# A nanobody against the general stress protein CsbD

The target is CsbD, a general stress protein from Betaproteobacteria; the sequence used may represent a single domain.

Target sequence: MTWDTIQGNWPHLTGQAKFRWDMLSGADLRSVAGDRGELSARIQERYGVSPEEAHAQVQNWEDSAHSSWLY

The binder is a nanobody (VHH) of 126 residues, numbered sequentially along its chain rather than by an antibody scheme.

Starting sequence: QVQLVESGGGLVQAGGSLRLSCAVSGRTSGISAYGWFRQAPGKEREFVAGILVSNDFTYVADSAKGRFTISRDNAKNSVYLQMDSLKPEDTALYYCAARRPGALGDGDYASLFAYWGQGTQVTVSS

Predicted starting complex, target first:
């Protein structure tokens, strides 16, 4: 999936995000609201990692994201 | 320290069903998720299904979606994998795994999991 598709379907994808990043709370995921930059920032904050590592995390997740996650 | 012991594997004909069980013991407080993985000979280990402890969200890999179901029984400290409509390509050693919060993976779901069982063999004949 592209990030445009991820953002447009965000409420259906928060379980997948929680499965990948279990330090993100439900409130964190709601505040992200499908924004790629906000997701990266929240990962940096909760995991204490560099912006570069957080970007790699988000890119890998986007590359793994599949339309079957929406069912 | 968490111990995971799988059972329920065996030989089954294509189209058949099996239910795998994973008995969980030790310090289970703080476990955030359980998963099932499998590895066929000569292939890389692959994620099959996972379940979040906090809300029972489940995720099943595309290769198994619609055929396999992960579930938990908290009273029995057990995790299950119901496998229906089995195919010969499902033949593999199946592992139960558990994770605690805070693991940061490297793109492989297996890297999120710290505790692993010994595995149970599933063989599906045509």
């Amino acid at each position: 999936m592209t990030w445009d598709t991820i953002q447009g379907n965000w409420p259906h994808l928060t379980g997948q995000a929680k499965f990948r990043w279990d330090m993100l709370s439900g409130a964190d995921l709601r505040s992200v609201a499908g924004d790629r930059g906000e997701l990266s920032a929240r990962i940096q904050e909760r995991y204490g990692v560099s912006p570069e590592e957080a970007h790699a995390q988000v890119q890998n997740w986007e590359d793994s994201a599949h339309s079957s996650w929406l069912y | 320290q968490v111990q995971l012991v799988e059972s329920g594997g065996g030989l089954v004909q294509a189209g058949g069903s099996l239910r795998l069980s994973c008995a969980v013991s030790g310090r289970t407080s703080g476990i955030s998720a359980y998963g099932w993985f499998r590895q066929a000979p000569g292939k890389e280990r692959e994620f099959v299904a996972g379940i979040l402890v906090s809300n029972d969200f489940t995720y099943v890999a595309d290769s198994a979606k619609g055929r396999f179901t992960i579930s938990r029984d908290n009273a029995k400290n057990s995790v299950y994998l119901q496998m229906d409509s089995l195919k010969p390509e499902d033949t593999a050693l199946y592992y139960c795994a558990a994770r605690r919060p805070g693991a940061l993976g490297d793109g492989d779901y297996a890297s999120l999991f710290a505790y692993w069982g010994q595995g149970t063999q599933v063989t599906v004949s045509s």

The site on CsbD is largely helical. It includes the stretch from G15 to M23, residues Y47, Q57 and N60, and S68 and W69 near the C-terminus. All structures and effects on binding described here are computed, not measured. Each variant mutates the current lead, initially the starting nanobody, and is compared with it.

## 1. L112R

L112R, in CDR3, ranks far lower than the current lead. The leucine only grazes target F19 and R20, and with arginine the model cannot place the nanobody confidently. A positive charge beside an aromatic ring and another arginine may be hard to accommodate.

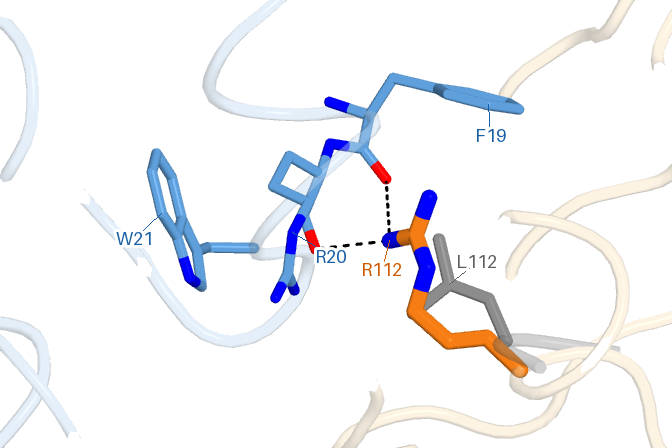
L112R beside target F19, R20 and W21, with the old side chain gray, the new one orange and target residues blue. Here and below, any dashes link polar atoms that lie close in one sampled model; a bond that most other predictions lack is treated as absent in the text.

## 2. G50S and G105E

The calculation strongly disfavors G50S in CDR2 together with G105E in CDR3. G50 lies at the edge of target F19, while the backbone of G105 hydrogen-bonds to target Q57. No reliable complex emerges. A hydroxyl near F19 or a carboxylate near target E53 could be responsible.

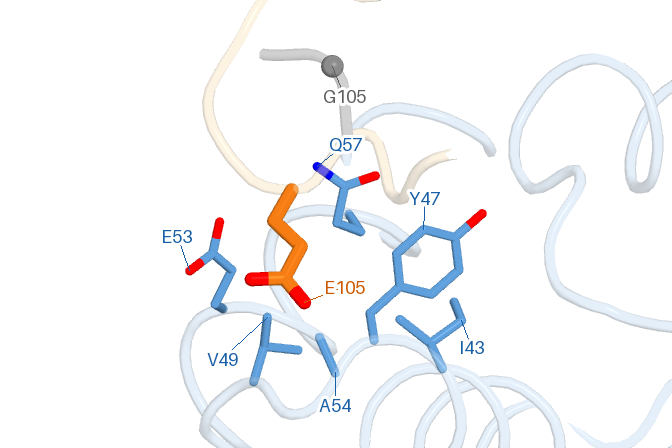
G105E, laid onto the earlier design's pose, with target Y47, E53 and Q57.

## 3. A103H

A103H, in CDR3, is predicted to be harmless but brings no gain, and is not kept. Both side chains merely brush target Y47, although the neighboring binder L104 now packs against target V49. Position 103 appears peripheral to the interface.

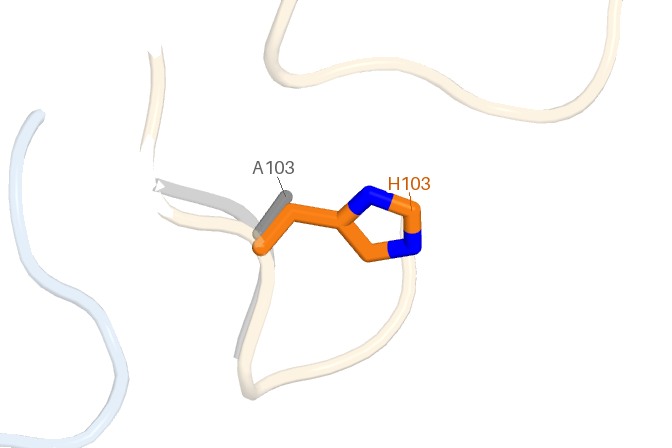
A103H, with no target residue close enough to be drawn.

## 4. G105V and G107P

With G105V and G107P, both in CDR3, the modelled interface deteriorates sharply. In the lead, G105 bonds through its backbone to target Q57 and G107 skims target N60. The variant has no dependable pose. Replacing two glycines at once, one with rigid proline, may restrict the loop too much.

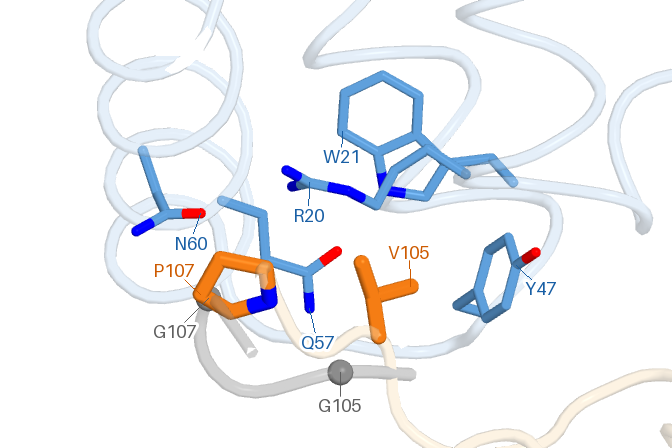
G105V and G107P near target R20, Q57 and N60.

## 5. I51V and G102R

Combining I51V in CDR2 with G102R in CDR3 is predicted to be harmful. Position 51 stays marginal to target F19. R102 packs against target M23 but lacks the glycine's backbone hydrogen bond to target D22. That loss is the likelier cause, and new packing between binder F57 and target F19 does not compensate.

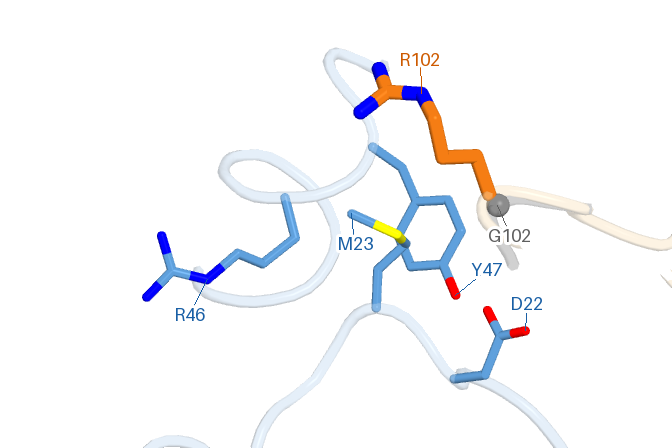
G102R near target D22, M23 and Y47.

## 6. L52F and R100H

The variant carrying L52F in CDR2 and R100H in CDR3 ranks much lower. L52 rests against target K18 and F19, whereas R100 has only slight contact with target D22. With no trustworthy pose, the cause is uncertain, but a rigid ring may not fit the leucine's space.

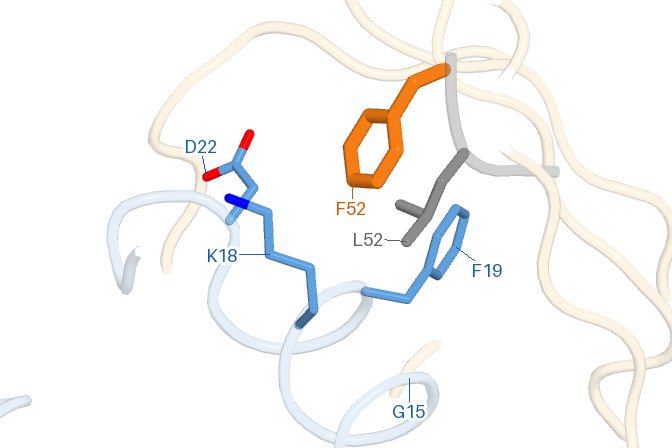
L52F with target G15, K18, F19 and D22.

## 7. Y109R

Y109R, in CDR3, is predicted to bind more weakly. The tyrosine packs against target F19; the arginine instead hydrogen-bonds to target Q16. Binder F113 gains contact with F19, but binder Y59 loses it, and residues 104 and 105 exchange target Q57 for R20 and V49. The new polar contact seems a poor substitute for aromatic packing.

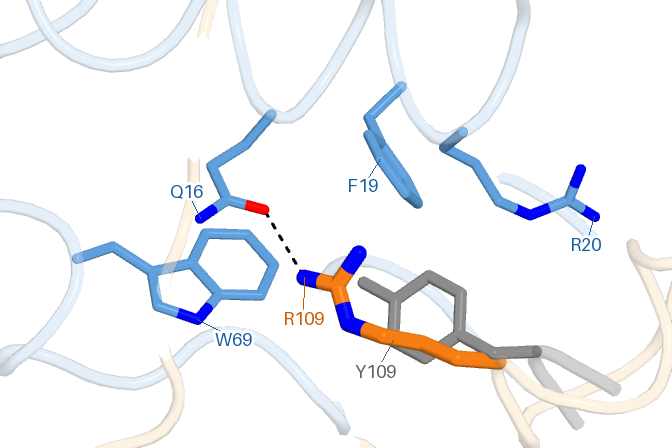
Y109R among target Q16, F19, R20 and W69.

## 8. F57S and A103D

F57S in CDR2, paired with A103D in CDR3, is strongly disfavored. F57 covers target G15 and Q16, while serine makes no lasting contact. Binder Y59 leaves target W69 for G15, and binder L52 loses target K18. Since D103 remains peripheral, the missing ring is the more plausible cause: a helical glycine leaves a flat surface that suits an aromatic partner.

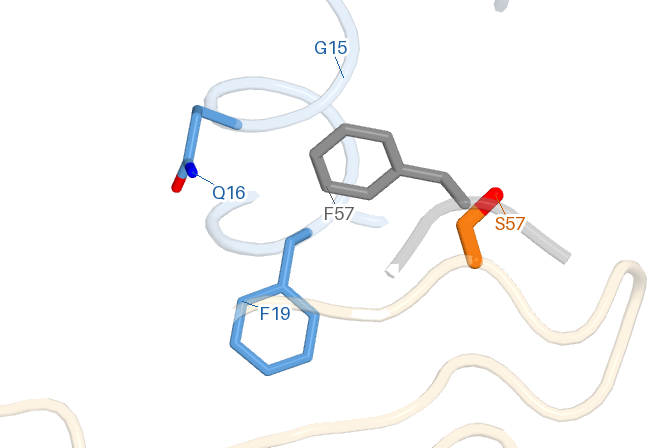
F57S opposite target G15, Q16 and F19.

## 9. L52Y and R99S

Together, L52Y in CDR2 and R99S in CDR3 are predicted to be very harmful. Besides replacing the leucine on target K18 and F19, they remove an arginine that forms a salt bridge with target D22 and hydrogen-bonds to the F19 backbone. Serine has neither its charge nor its reach. The model finds no convincing pose, and either mutation could explain this.

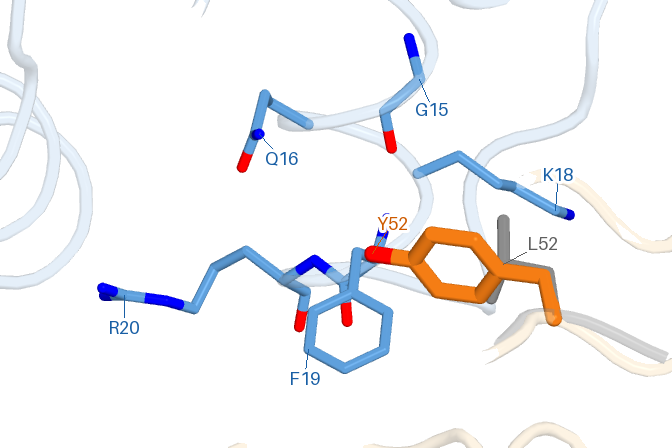
L52Y, laid onto the earlier design's pose, with target G15, K18 and F19.

## 10. G107L

G107L, in CDR3, ranks about level with the current lead and is not retained. Leucine packs against target N60, which glycine scarcely reaches, and the backbones of binder G105 and D106 gain hydrogen bonds to target R20. Additional contacts do not necessarily improve the prediction.

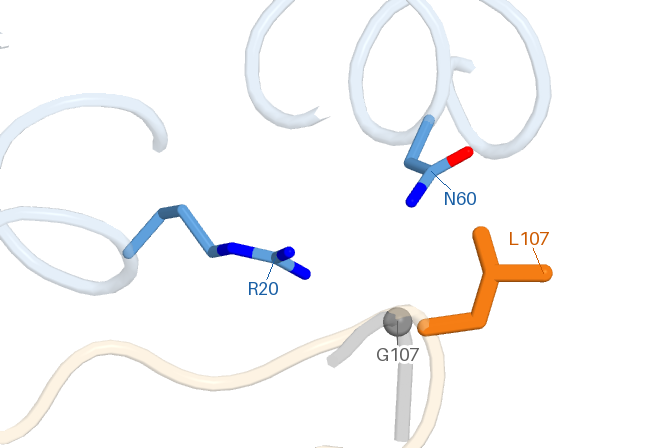
G107L beside target R20 and N60.

## 11. G50F and L52Y

When G50F and L52Y are combined in CDR2, the design ranks far lower. Both positions border target F19, G50 loosely and L52 closely. The variant cannot be positioned with confidence, possibly because two added rings crowd that side chain.

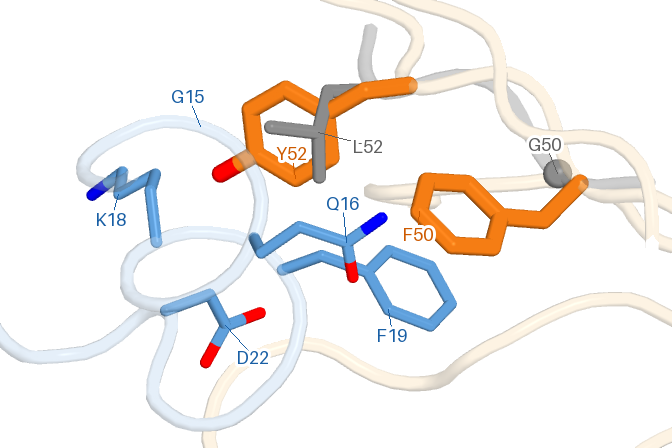
G50F and L52Y around target K18, F19 and D22.

## 12. F57H and Y109W

F57H in CDR2 with Y109W in CDR3 makes the modelled interface deteriorate greatly. Tryptophan retains target F19 and also reaches R20 and W69, but histidine loses the packing on target G15 and Q16. Binder Y59 again moves from W69 to G15, and binder L52 releases target K18. The resemblance to variant 8 implicates the loss of F57, although W109 is not tested alone.

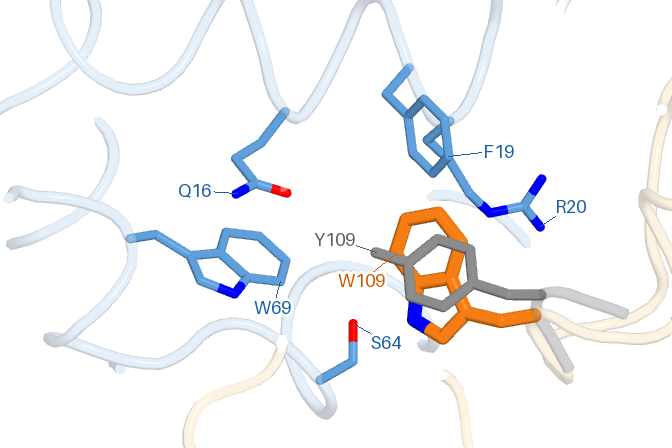
Y109W with target F19, R20 and W69.

## 13. R100Q and G102P

The CDR3 pair R100Q and G102P is disfavored by the calculation. Position 100 loses its faint contact with target D22. P102 packs against target M23 but, having no amide hydrogen, cannot donate a backbone hydrogen bond to D22. The loop gains other contacts, yet binder G105 loses its bond to target Q57. As in variant 5, M23 packing seems not to replace the glycine's interaction.

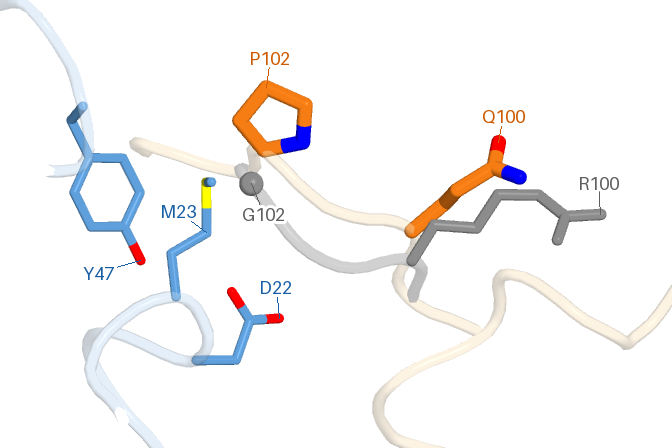
R100Q and G102P near target D22, M23 and Y47.

## 14. P101R and G105Y

With P101R and G105Y in CDR3, the nanobody is predicted to bind more tightly, and this variant becomes the current lead. R101 packs against target D22 and M23, which proline hardly reaches. Y105 preserves the backbone bond to target Q57 and adds packing against R20 and N60. These gains apparently outweigh R101's proximity to the like-charged target K18 and the loss of binder Y59's hydrogen bond to target W69. Neither mutation can be credited separately.

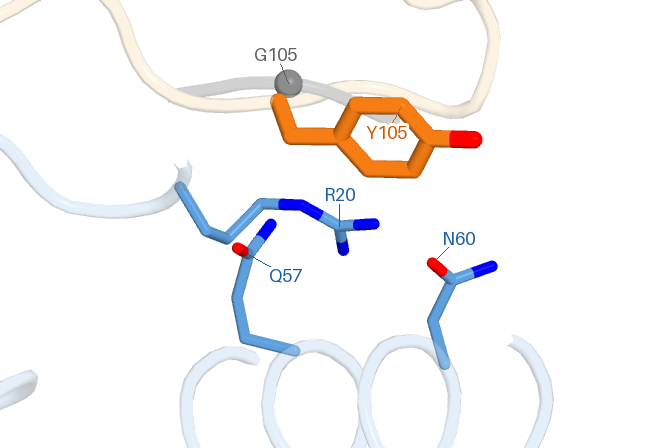
G105Y with target R20, Q57 and N60.

## 15. Y105T

Y105T, in CDR3, leaves the ranking essentially unchanged, so tyrosine stays. Threonine retains the packing on target R20 and the backbone bond to Q57, and adds a backbone bond to R20. It loses target N60, which the backbone of binder D106 now engages, while binder L104 releases Q57. The ring therefore appears dispensable.

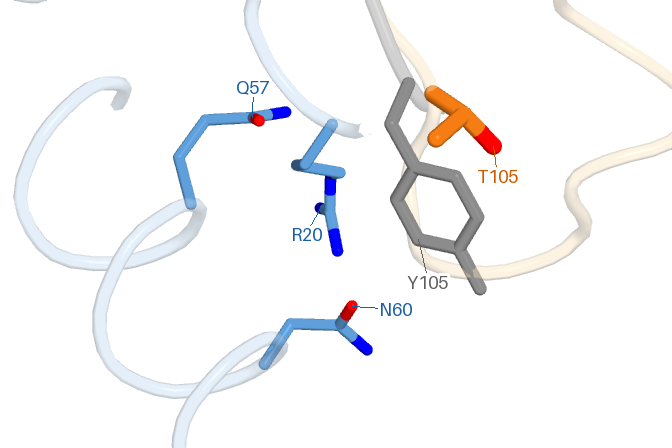
Y105T beside target R20, Q57 and N60.

## 16. G50V

G50V, in CDR2, improves the modelled interface and is carried forward. Valine packs against target F19 where glycine makes almost no contact. A compact hydrophobic side chain probably fills a gap. Polar serine and bulky phenylalanine may suit it less well, though both were tried only alongside other mutations.

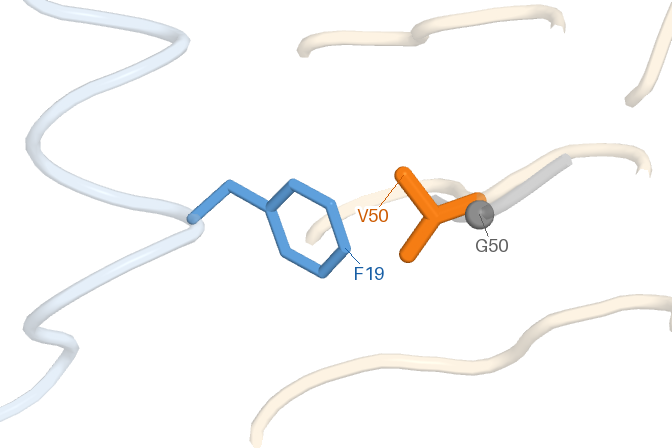
G50V next to target F19.

## 17. R100K and G107K

R100K and G107K, both in CDR3, are predicted to be helpful together, giving a new current lead. Position 100 still only brushes target D22, and position 107 has no persistent contact before or after. Binder L112 now packs against target F19, perhaps through a small loop adjustment, but the lysines' own contacts do not explain the gain.

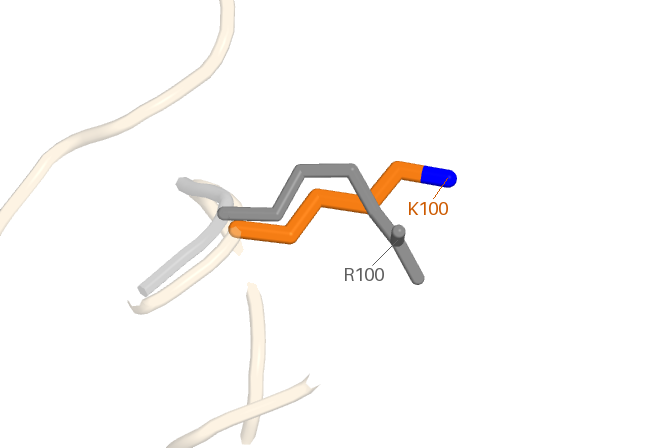
R100K, with no target residue near enough to be drawn.

## 18. Y109E and L112G

Introducing Y109E and L112G into CDR3 is predicted to weaken binding greatly. Both original residues pack against target F19. Glutamate still touches the ring, but glycine does not, and binder F47 and Y59 also lose it. Binder R99 stops packing against target D22. The hydrophobic enclosure of F19 seems to come apart.

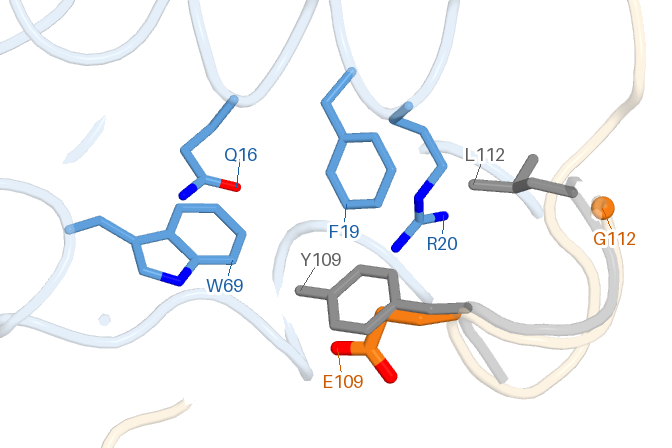
Y109E and L112G with target F19, R20 and W69.

## 19. L52P

L52P, in CDR2, ranks far below the current lead. Leucine's packing against target K18 and F19 disappears, and proline makes no sustained contact. With the phenylalanine and tyrosine variants, this suggests that the position needs leucine's particular reach and shape.

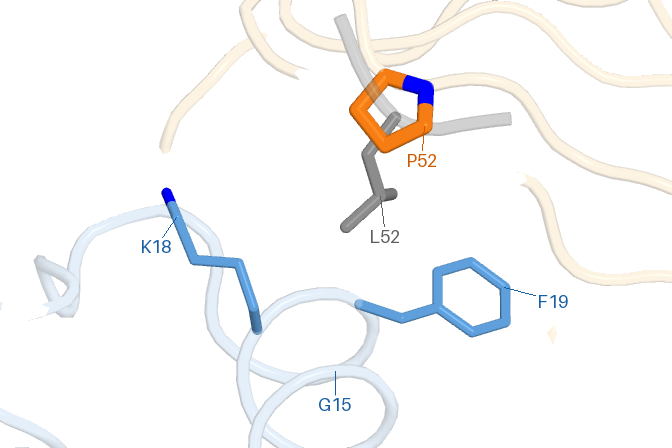
L52P opposite target G15, K18 and F19.

## The resulting design

The best design is variant 17, which carries G50V, R100K, P101R, G105Y and G107K. It ranks far higher than the starting nanobody, and its interface is modelled with confidence.

Final sequence: QVQLVESGGGLVQAGGSLRLSCAVSGRTSGISAYGWFRQAPGKEREFVAVILVSNDFTYVADSAKGRFTISRDNAKNSVYLQMDSLKPEDTALYYCAARKRGALYDKDYASLFAYWGQGTQVTVSS

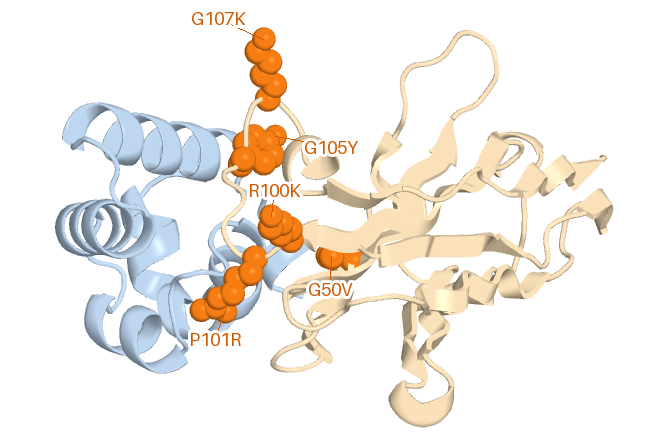
The final complex, with the target pale blue, the binder pale orange and side chains that differ from the start as orange spheres.

## What CsbD asks of a binder

The predictions favor, above all, a close hydrophobic enclosure of target F19, supplied by binder F47, V50, L52, Y59, Y109, L112 and F113. Position 50 suits a compact aliphatic residue, 52 and 112 leucine, and 109 an aromatic ring. Alongside, phenylalanine at binder position 57 covers target G15 and Q16.

Target D22 is the polar anchor, met by a salt bridge from binder R99, hydrogen bonds from S32 and the G102 backbone, and packing from R101. Further along CDR3, L104 lies against target Y47 and Q57, while position 105 accepts tyrosine or threonine, packing on target R20 and bonding to Q57 through its backbone. Framework residues D62 and K65 hydrogen-bond to target S68, though their contribution is untested.

The calculations disfavor charged residues at binder positions 109 and 112, and variants that replace L52, F57 or G102, although much of this evidence comes from paired mutations. Positions 103 and 107 appear more tolerant, but extra contact there does not by itself predict tighter binding.